User: A lysine on one loop of my target, a TonB C-terminal domain-containing protein, sits between aspartates of an antibody Fv in the starting model.

The target sequence is: MFFTSLLALAAAQTAPAAAPETLITVSVQKLPAAYKQAPVVRLEFNNTGAVIKCDIEKPSGSPGIDKVACQQAVQVKLDVVDNVAPAPRSAIIAFNTEPAQ

The starting Fv is: VH: EVQLVQSGAEVKKPGESLKISCKGSGYTFTKYWIAWVRQMPGKGLEWMGMIDPDDSLKRYSPSFQGQVTISADKSITTAYLQWSSLKASDTAMYYCARHGLDEPGGLDYWGQGTLVTVSS VL: DIVMTQTPLSSPVTLGQPASISCRSSQSLDDEYFDAELSWLQQRPGQPPRLLIYKVSNRFSGVPDRFSGSGAGTDFTLKISRVEAEDVGVYYCMQDLYGPSTFGGGTKVEIK

Co-folded model of the target and the binder:
Amino acid sequence: MFFTSLLALAAAQTAPAAAPETLITVSVQKLPAAYKQAPVVRLEFNNTGAVIKCDIEKPSGSPGIDKVACQQAVQVKLDVVDNVAPAPRSAIIAFNTEPAQ
Amino acid sequence: EVQLVQSGAEVKKPGESLKISCKGSGYTFTKYWIAWVRQMPGKGLEWMGMIDPDDSLKRYSPSFQGQVTISADKSITTAYLQWSSLKASDTAMYYCARHGLDEPGGLDYWGQGTLVTVSS
Amino acid sequence: DIVMTQTPLSSPVTLGQPASISCRSSQSLDDEYFDAELSWLQQRPGQPPRLLIYKVSNRFSGVPDRFSGSGAGTDFTLKISRVEAEDVGVYYCMQDLYGPSTFGGGTKVEIK
């Protein structure tokens, strides 16, 4: 899973091109027909690592999914070092359907 | 005043092509999907499919997949339903409707309908 | 596909009396995160359908309060508290929780 990290470190210091990572996966019984893609949210944190702001950066196509995405994301708390608020970031909120029985 | 205005009635022969239109006004056209609904004479409603006019993403009912083409031109706030080769069984009233997505849900505004008659 | 079954097929009513229309889905429309996407439509003779009720019980703008919706799971009801002459037509339930969207077969309300 590792490339030569020296090259990646030098190239990536300010690039906004870094793909957001999946923060959580929400299991739902179905996806609305208007759903196009996993939403991307923009998150801000306090110094305990709790989410204090969630905005939709890339909508899913479904306003209902986007609402649930932020409702679930604000329940996340990141580990913090020295009581320093984690940097604001974009995150994917993944949605899966429950497996058929 | 949300309005969906459809093109006029059509009388066609089997094997002919047809494209009917649905022009939206009174709202931001690209914020809502447009659905197409068939009503055969004396019958109920059938959902055919829908389109997001913003990017032309389409969803078809399995019964209509490959039977019709749904499209939109957001520059003139118009959605379309088309057949490459009509059959007599395509005789029906066709409605367009705006999909409310979440609030309100369901098909909140409807066009007046386009009667398509296909006869030999 | 979710099958929506309406009863009765025809509902002749006396002016001023209540009407009740049932809709049953082949699968539960309940969801942990989303309101049930169950709608009721009215189609008057010679007119396009119009939205009456969305998300089970919410009246759409301009719909008189004599119309009400209720239900959960697989069983849903539209009620008209006092039928008026303008309420003649066919009523459809619709789900759009599971794709594709599907309609009930319709219930004709008419004055006897």

How do they meet?

Advisor: That lysine is target Lys36, numbering sequentially along each chain, and it forms salt bridges with heavy Asp52 and Asp55. Light Tyr33 and Phe34 cover a nonpolar patch around target Val28 and Val68, where a strand lies beside a helix. All structures and binding verdicts here come from computation, not experiment.

User: What does light F34T do? In CDR-L1, Phe34 rests against target Val28, Gly64, Ile65 and Val68.

Advisor: The mutant is predicted to bind far worse than the start, which remains the baseline. No reliable pose emerges. Threonine is probably too small and polar to cover that patch.

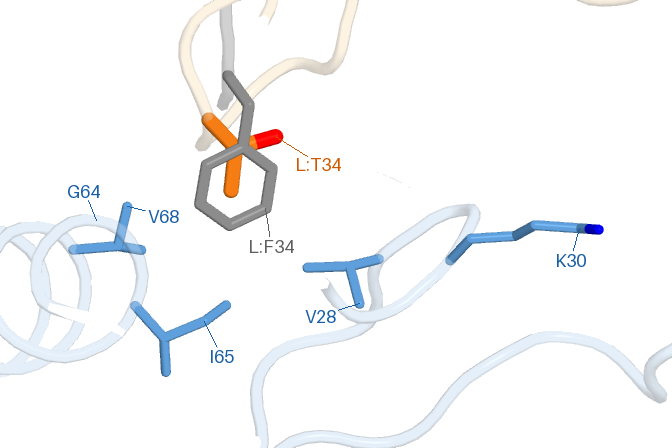
Light F34T is shown near target Val28, Gly64, Ile65 and Val68, with the old side chain gray, the new one orange and target residues blue. Dashes in these pictures mark polar contacts in a single prediction; the description keeps to bonds found in a majority of the models.

User: And light L97Q? This CDR-L3 leucine only grazes target Lys30 and Leu31.

Advisor: Predicted binding is weaker, and the placement of the Fv is uncertain. Such faint contacts explain little, though leucine may help shape its loop in a way polar glutamine cannot.

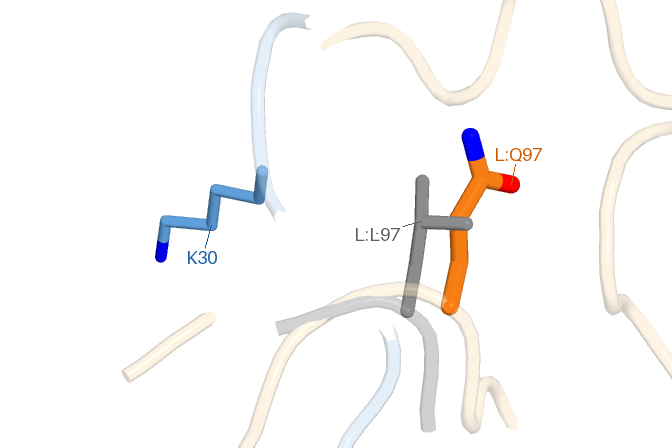
Light L97Q is shown beside target Lys30.

User: How about heavy D55L + light F34V? Asp55, in CDR-H2, pairs with target Lys36, and Phe34 covers the patch around target Val28.

Advisor: This pair is predicted to bind much worse, with no dependable pose. Losing a charge partner and shrinking a nonpolar side chain could both hurt, but their effects cannot be separated here.

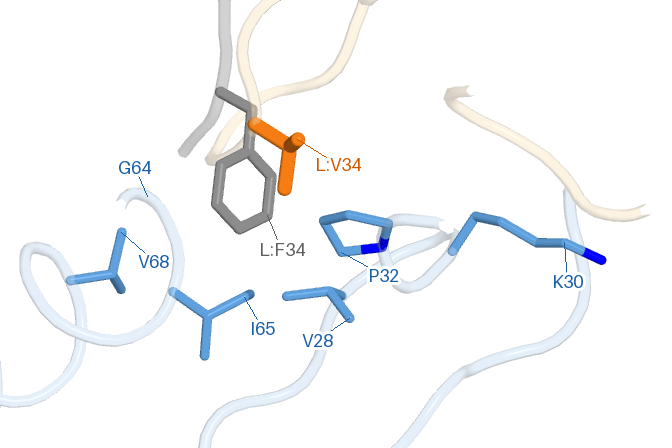
Light F34V is shown with target Val28, Pro32, Ile65 and Val68.

User: What happens with heavy R59T? This CDR-H2 arginine hydrogen-bonds to the backbone of target Ala33 and Tyr35.

Advisor: Predicted binding is far weaker, and the complex has no trustworthy arrangement. Arginine carries hydrogen-bond donors at the end of a long side chain, and threonine presumably cannot reach the same backbone oxygens.

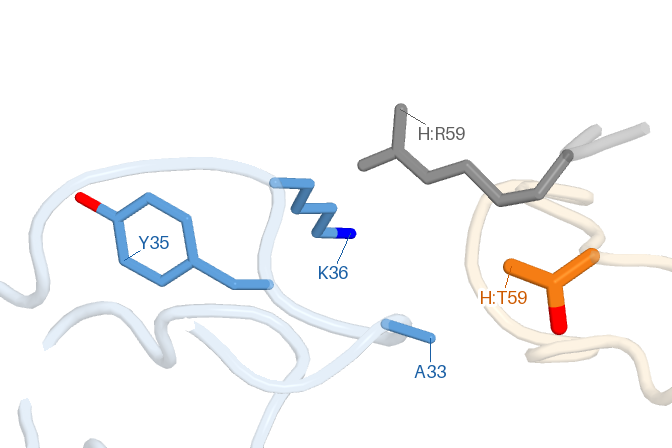
Heavy R59T is shown next to target Ala33, Tyr35 and Lys36.

User: What about heavy D55S by itself, at the salt bridge to target Lys36?

Advisor: It is predicted to bind worse, so the start is still the baseline. The pose is unresolved, but since serine is polar and neutral, the result suggests that the negative charge matters.

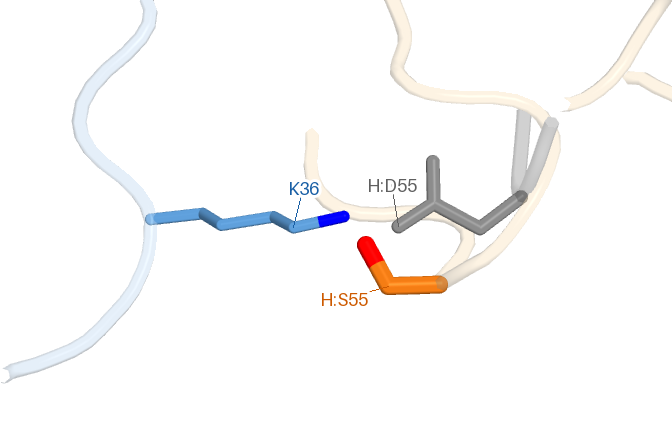
Heavy D55S is shown beside target Lys36.

User: And light S101H? That CDR-L3 serine has no consistent contact with the target.

Advisor: This mutant is predicted to bind better and becomes the baseline. The histidine only brushes target Ala33, but light Leu97 now packs against target Pro32 and makes a backbone-to-backbone hydrogen bond with target Ala33. Heavy Leu101 also meets target Ala34. The benefit looks indirect, perhaps from the larger side chain settling neighbouring loops against the target.

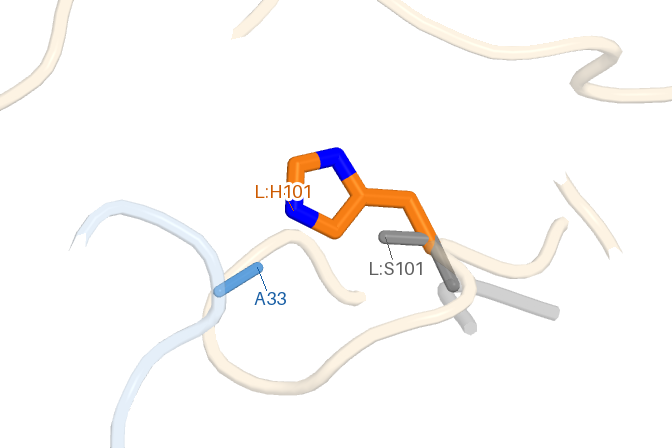
Light S101H is shown near target Ala33.

User: What comes of heavy L57D + light F34I? Leu57, in CDR-H2, lies against target Lys36, and Phe34 currently touches target Val28, Pro32, Gly64, Ile65 and Val68.

Advisor: Predicted binding is stronger, and both mutations join the baseline. Heavy Asp57 still lies against target Lys36, while light Ile34 keeps target Val28, Pro32 and Ile65. Light Asp31 gains contact with target Val28 and a hydrogen bond to the backbone of target Gln29, and heavy Met50 reaches target Ala34. Heavy Leu101, heavy Asp102 and light Tyr33 let go of target Ala34, Pro63 and Val28, respectively. Extra negative charge may suit the lysine, and isoleucine may let CDR-L1 sit closer, but neither can be credited alone.

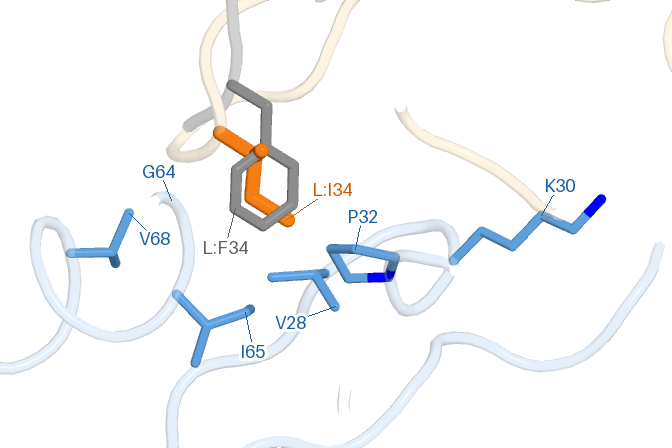
Light F34I is shown among target Val28, Pro32, Gly64, Ile65 and Val68.

User: What about light Y98K? The CDR-L3 tyrosine leans on target Lys30 and Leu31.

Advisor: It is predicted to bind far worse than the new baseline, and no convincing pose is found. The mutation removes a broad ring and puts a positive charge near target Lys30, either of which could be costly.

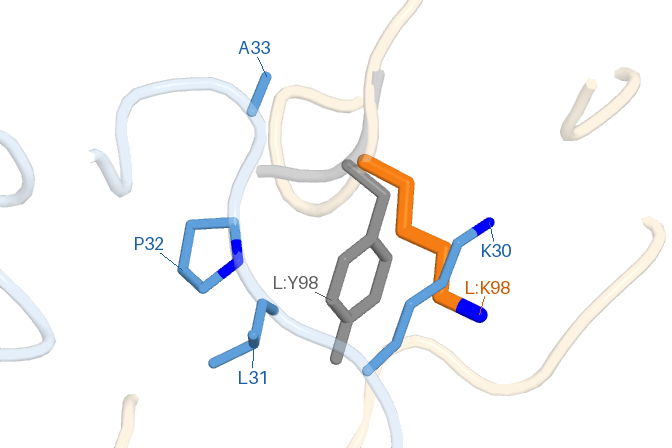
Light Y98K is laid onto the earlier design's pose, beside target Lys30, Leu31, Pro32 and Ala33.

User: And heavy R59K, where arginine bonds to the backbone of target Ala33 and Tyr35?

Advisor: Predicted binding is weaker. Lysine only skims those residues, and light Asp31 loses its packing against target Val28. Taken with the threonine mutant, this suggests that arginine's reach and forked hydrogen-bonding group matter beyond its charge.

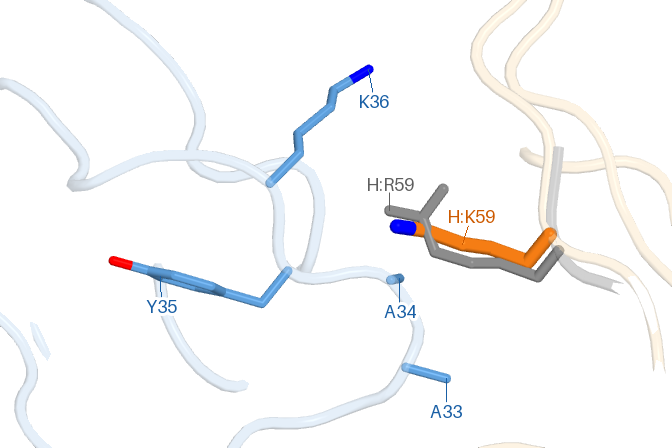
Heavy R59K is shown with target Ala33, Ala34, Tyr35 and Lys36.

User: How does heavy L101N + light H101I fare? Heavy Leu101, in CDR-H3, sits against target Pro63, and light His101 brushes target Ala33.

Advisor: The mutant is predicted to bind much worse and cannot be placed with confidence. Asparagine may be a poor partner for proline's nonpolar ring, and isoleucine may undo the histidine's indirect benefit. Either or both could be responsible.

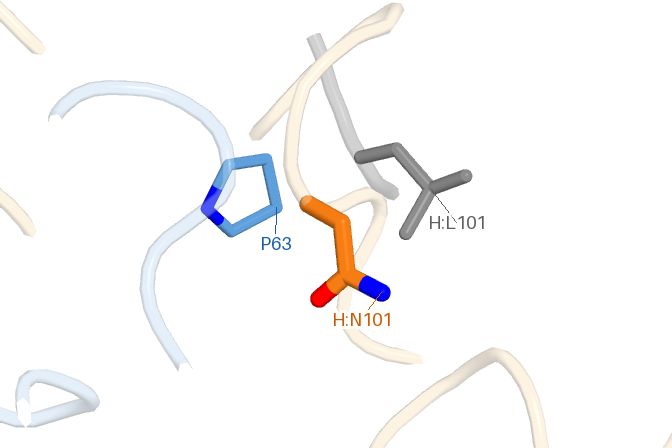
Heavy L101N is laid onto the earlier design's pose, next to target Pro63.

User: What does light I34M do? Isoleucine contacts target Val28, Pro32 and Ile65.

Advisor: Predicted binding is about the same, so the baseline keeps isoleucine. Methionine rests on target Gly64 instead. Heavy Leu101 and Asp102 regain target Ala34 and Pro63, respectively, while heavy Met50 loses target Ala34 and light Asp31 loses target Val28 and Gln29. These shifts may roughly cancel.

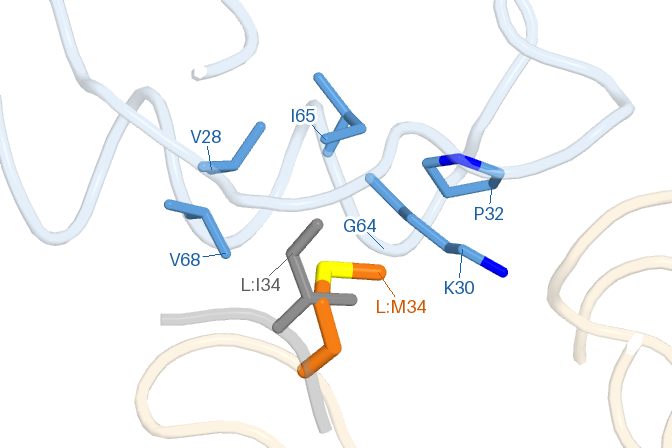
Light I34M is shown with target Val28, Pro32, Gly64 and Ile65.

User: And light D31V? This CDR-L1 aspartate touches target Val28 and hydrogen-bonds to the backbone of target Gln29.

Advisor: Predicted binding is much weaker, with no settled pose. Valine's side chain cannot accept a hydrogen bond, so the loop plausibly loses a polar anchor.

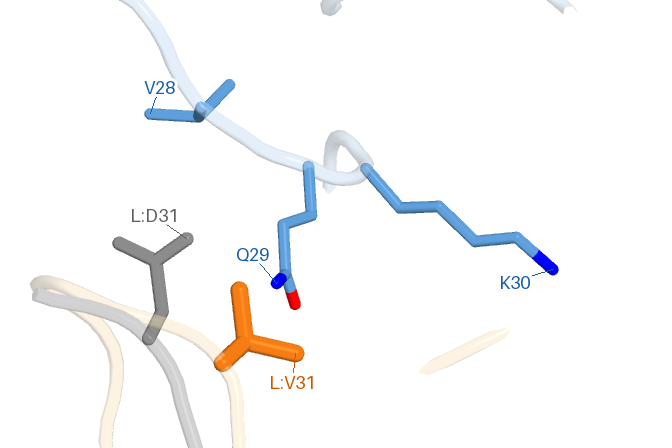
Light D31V is shown beside target Val28, Gln29 and Lys30.

User: What about heavy H99F? That CDR-H3 histidine makes no lasting contact with the target.

Advisor: It is predicted to bind better, and the baseline takes it on. Phenylalanine makes no lasting contact either. Heavy Asp102 regains target Pro63 but loses its salt bridge to target Lys67, while heavy Met50 and Asp52 stop packing against target Ala34 and Lys36, respectively. These contacts do not explain the gain, though the ring might support CDR-H3 from within the antibody.

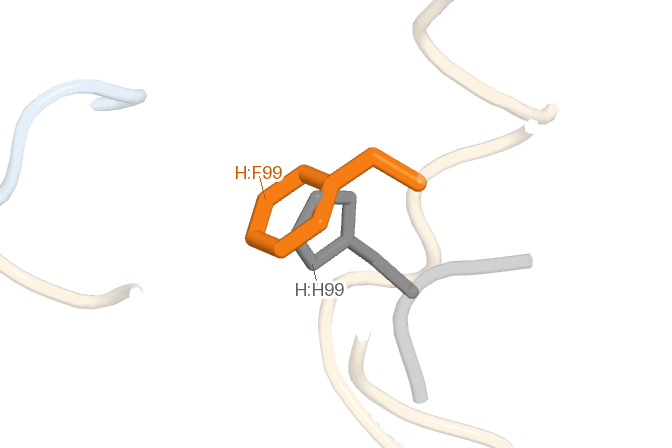
Heavy H99F is shown with no target residue close enough to draw.

User: How about light I34V alone? Isoleucine now rests on target Val28 and Ile65.

Advisor: With valine, the Fv is predicted to bind worse. The side chain touches target Lys67 instead, and heavy Asp52 packs against target Lys36 again. Valine seems too short for a patch that phenylalanine, isoleucine and methionine can each reach.

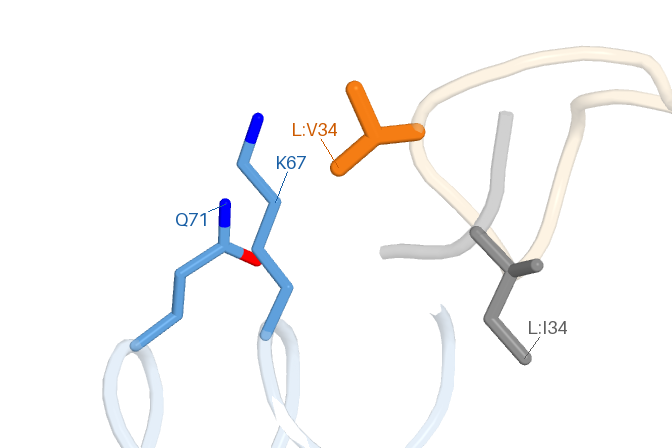
Light I34V is shown near target Lys67 and Gln71, with the old binder laid onto the new pose.

User: And light G99Y? This CDR-L3 glycine is in faint contact with target Lys30 and Ala33.

Advisor: Predicted binding is far weaker, and no clear pose forms. There may be no room for a ring, or the loop may need a backbone shape that glycine adopts most easily.

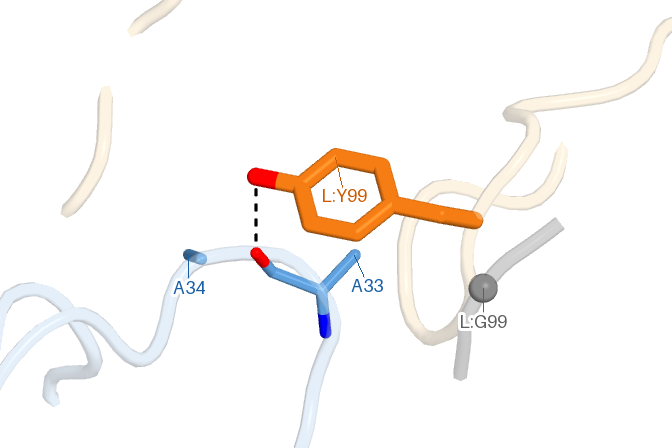
Light G99Y is shown beside target Ala33 and Ala34.

User: What does light G99P do at that same glycine, by target Lys30 and Ala33?

Advisor: It too is predicted to bind far worse, even though proline packs against target Ala33 and heavy Asp52 regains packing with target Lys36. Added contact need not mean a better fit. Both replacements point to a likely need for glycine's small size or backbone freedom.

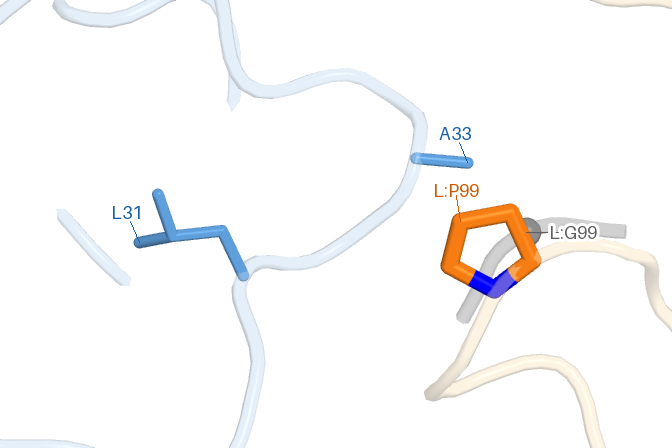
Light G99P is shown with target Leu31 and Ala33.

User: And heavy D102G? This CDR-H3 aspartate lies against target Pro63.

Advisor: Predicted binding is weaker, so aspartate stays. Glycine has no stable contact with the target, and light Ile34 slips off target Val28. Removing the side chain may loosen CDR-H3 and shift how the Fv sits.

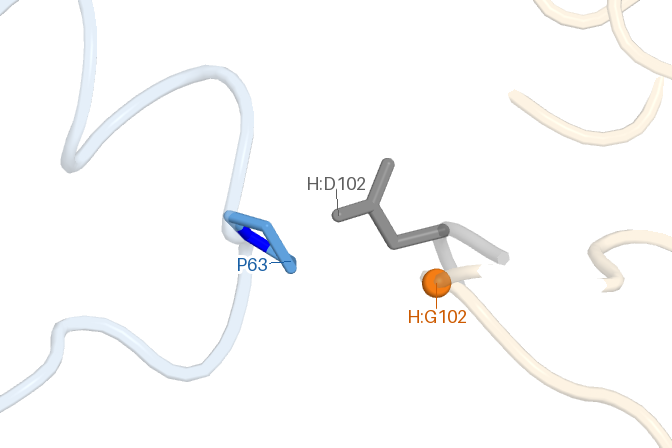
Heavy D102G is shown near target Pro63.

User: Which design comes out best overall?

Advisor: The one carrying heavy L57D + H99F and light F34I + S101H. It is predicted to bind far better than the start, with moderate confidence in the modelled interface.

Its sequence is: VH: EVQLVQSGAEVKKPGESLKISCKGSGYTFTKYWIAWVRQMPGKGLEWMGMIDPDDSDKRYSPSFQGQVTISADKSITTAYLQWSSLKASDTAMYYCARFGLDEPGGLDYWGQGTLVTVSS VL: DIVMTQTPLSSPVTLGQPASISCRSSQSLDDEYIDAELSWLQQRPGQPPRLLIYKVSNRFSGVPDRFSGSGAGTDFTLKISRVEAEDVGVYYCMQDLYGPHTFGGGTKVEIK

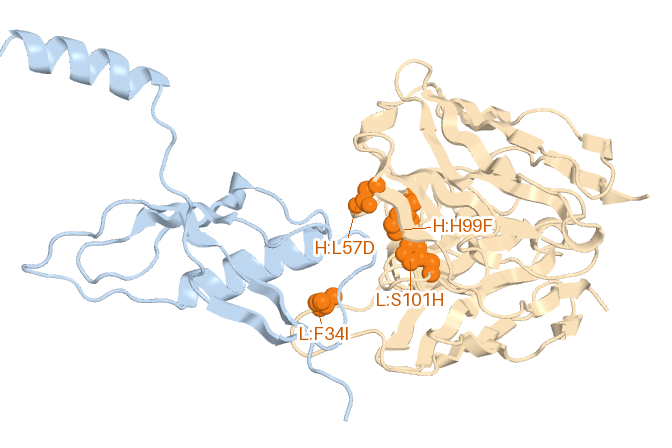
The whole final complex is shown with the target pale blue, the binder pale orange and side chains that differ from the start as orange spheres.

User: So what does this target want from a binder?

Advisor: Around target Lys36, the predictions favor acidic side chains: heavy Asp52 and Asp55 form salt bridges, with heavy Trp33 and Asp57 packed alongside, although Asp57 is never tested alone. The backbone of that target loop takes hydrogen bonds from heavy Arg59 and the backbone of light Leu97.

Elsewhere they favor nonpolar cover. Light position 34 suits a hydrophobic residue larger than valine, such as isoleucine against target Val28 and Ile65. Light Tyr33 covers target Val26, Val68 and Gln72, light Tyr98 lies on target Lys30 and Leu31, and heavy Leu101 meets target Pro63 beside heavy Asp102. Behind the contacts, light His101 and heavy Phe99 appear to help indirectly.

The predictions argue against small residues at light 34, lysine at light 98, glutamine at light 97, valine at light 31 and glycine at heavy 102. They also favor keeping the charge at heavy 55, arginine at heavy 59 and glycine at light 99.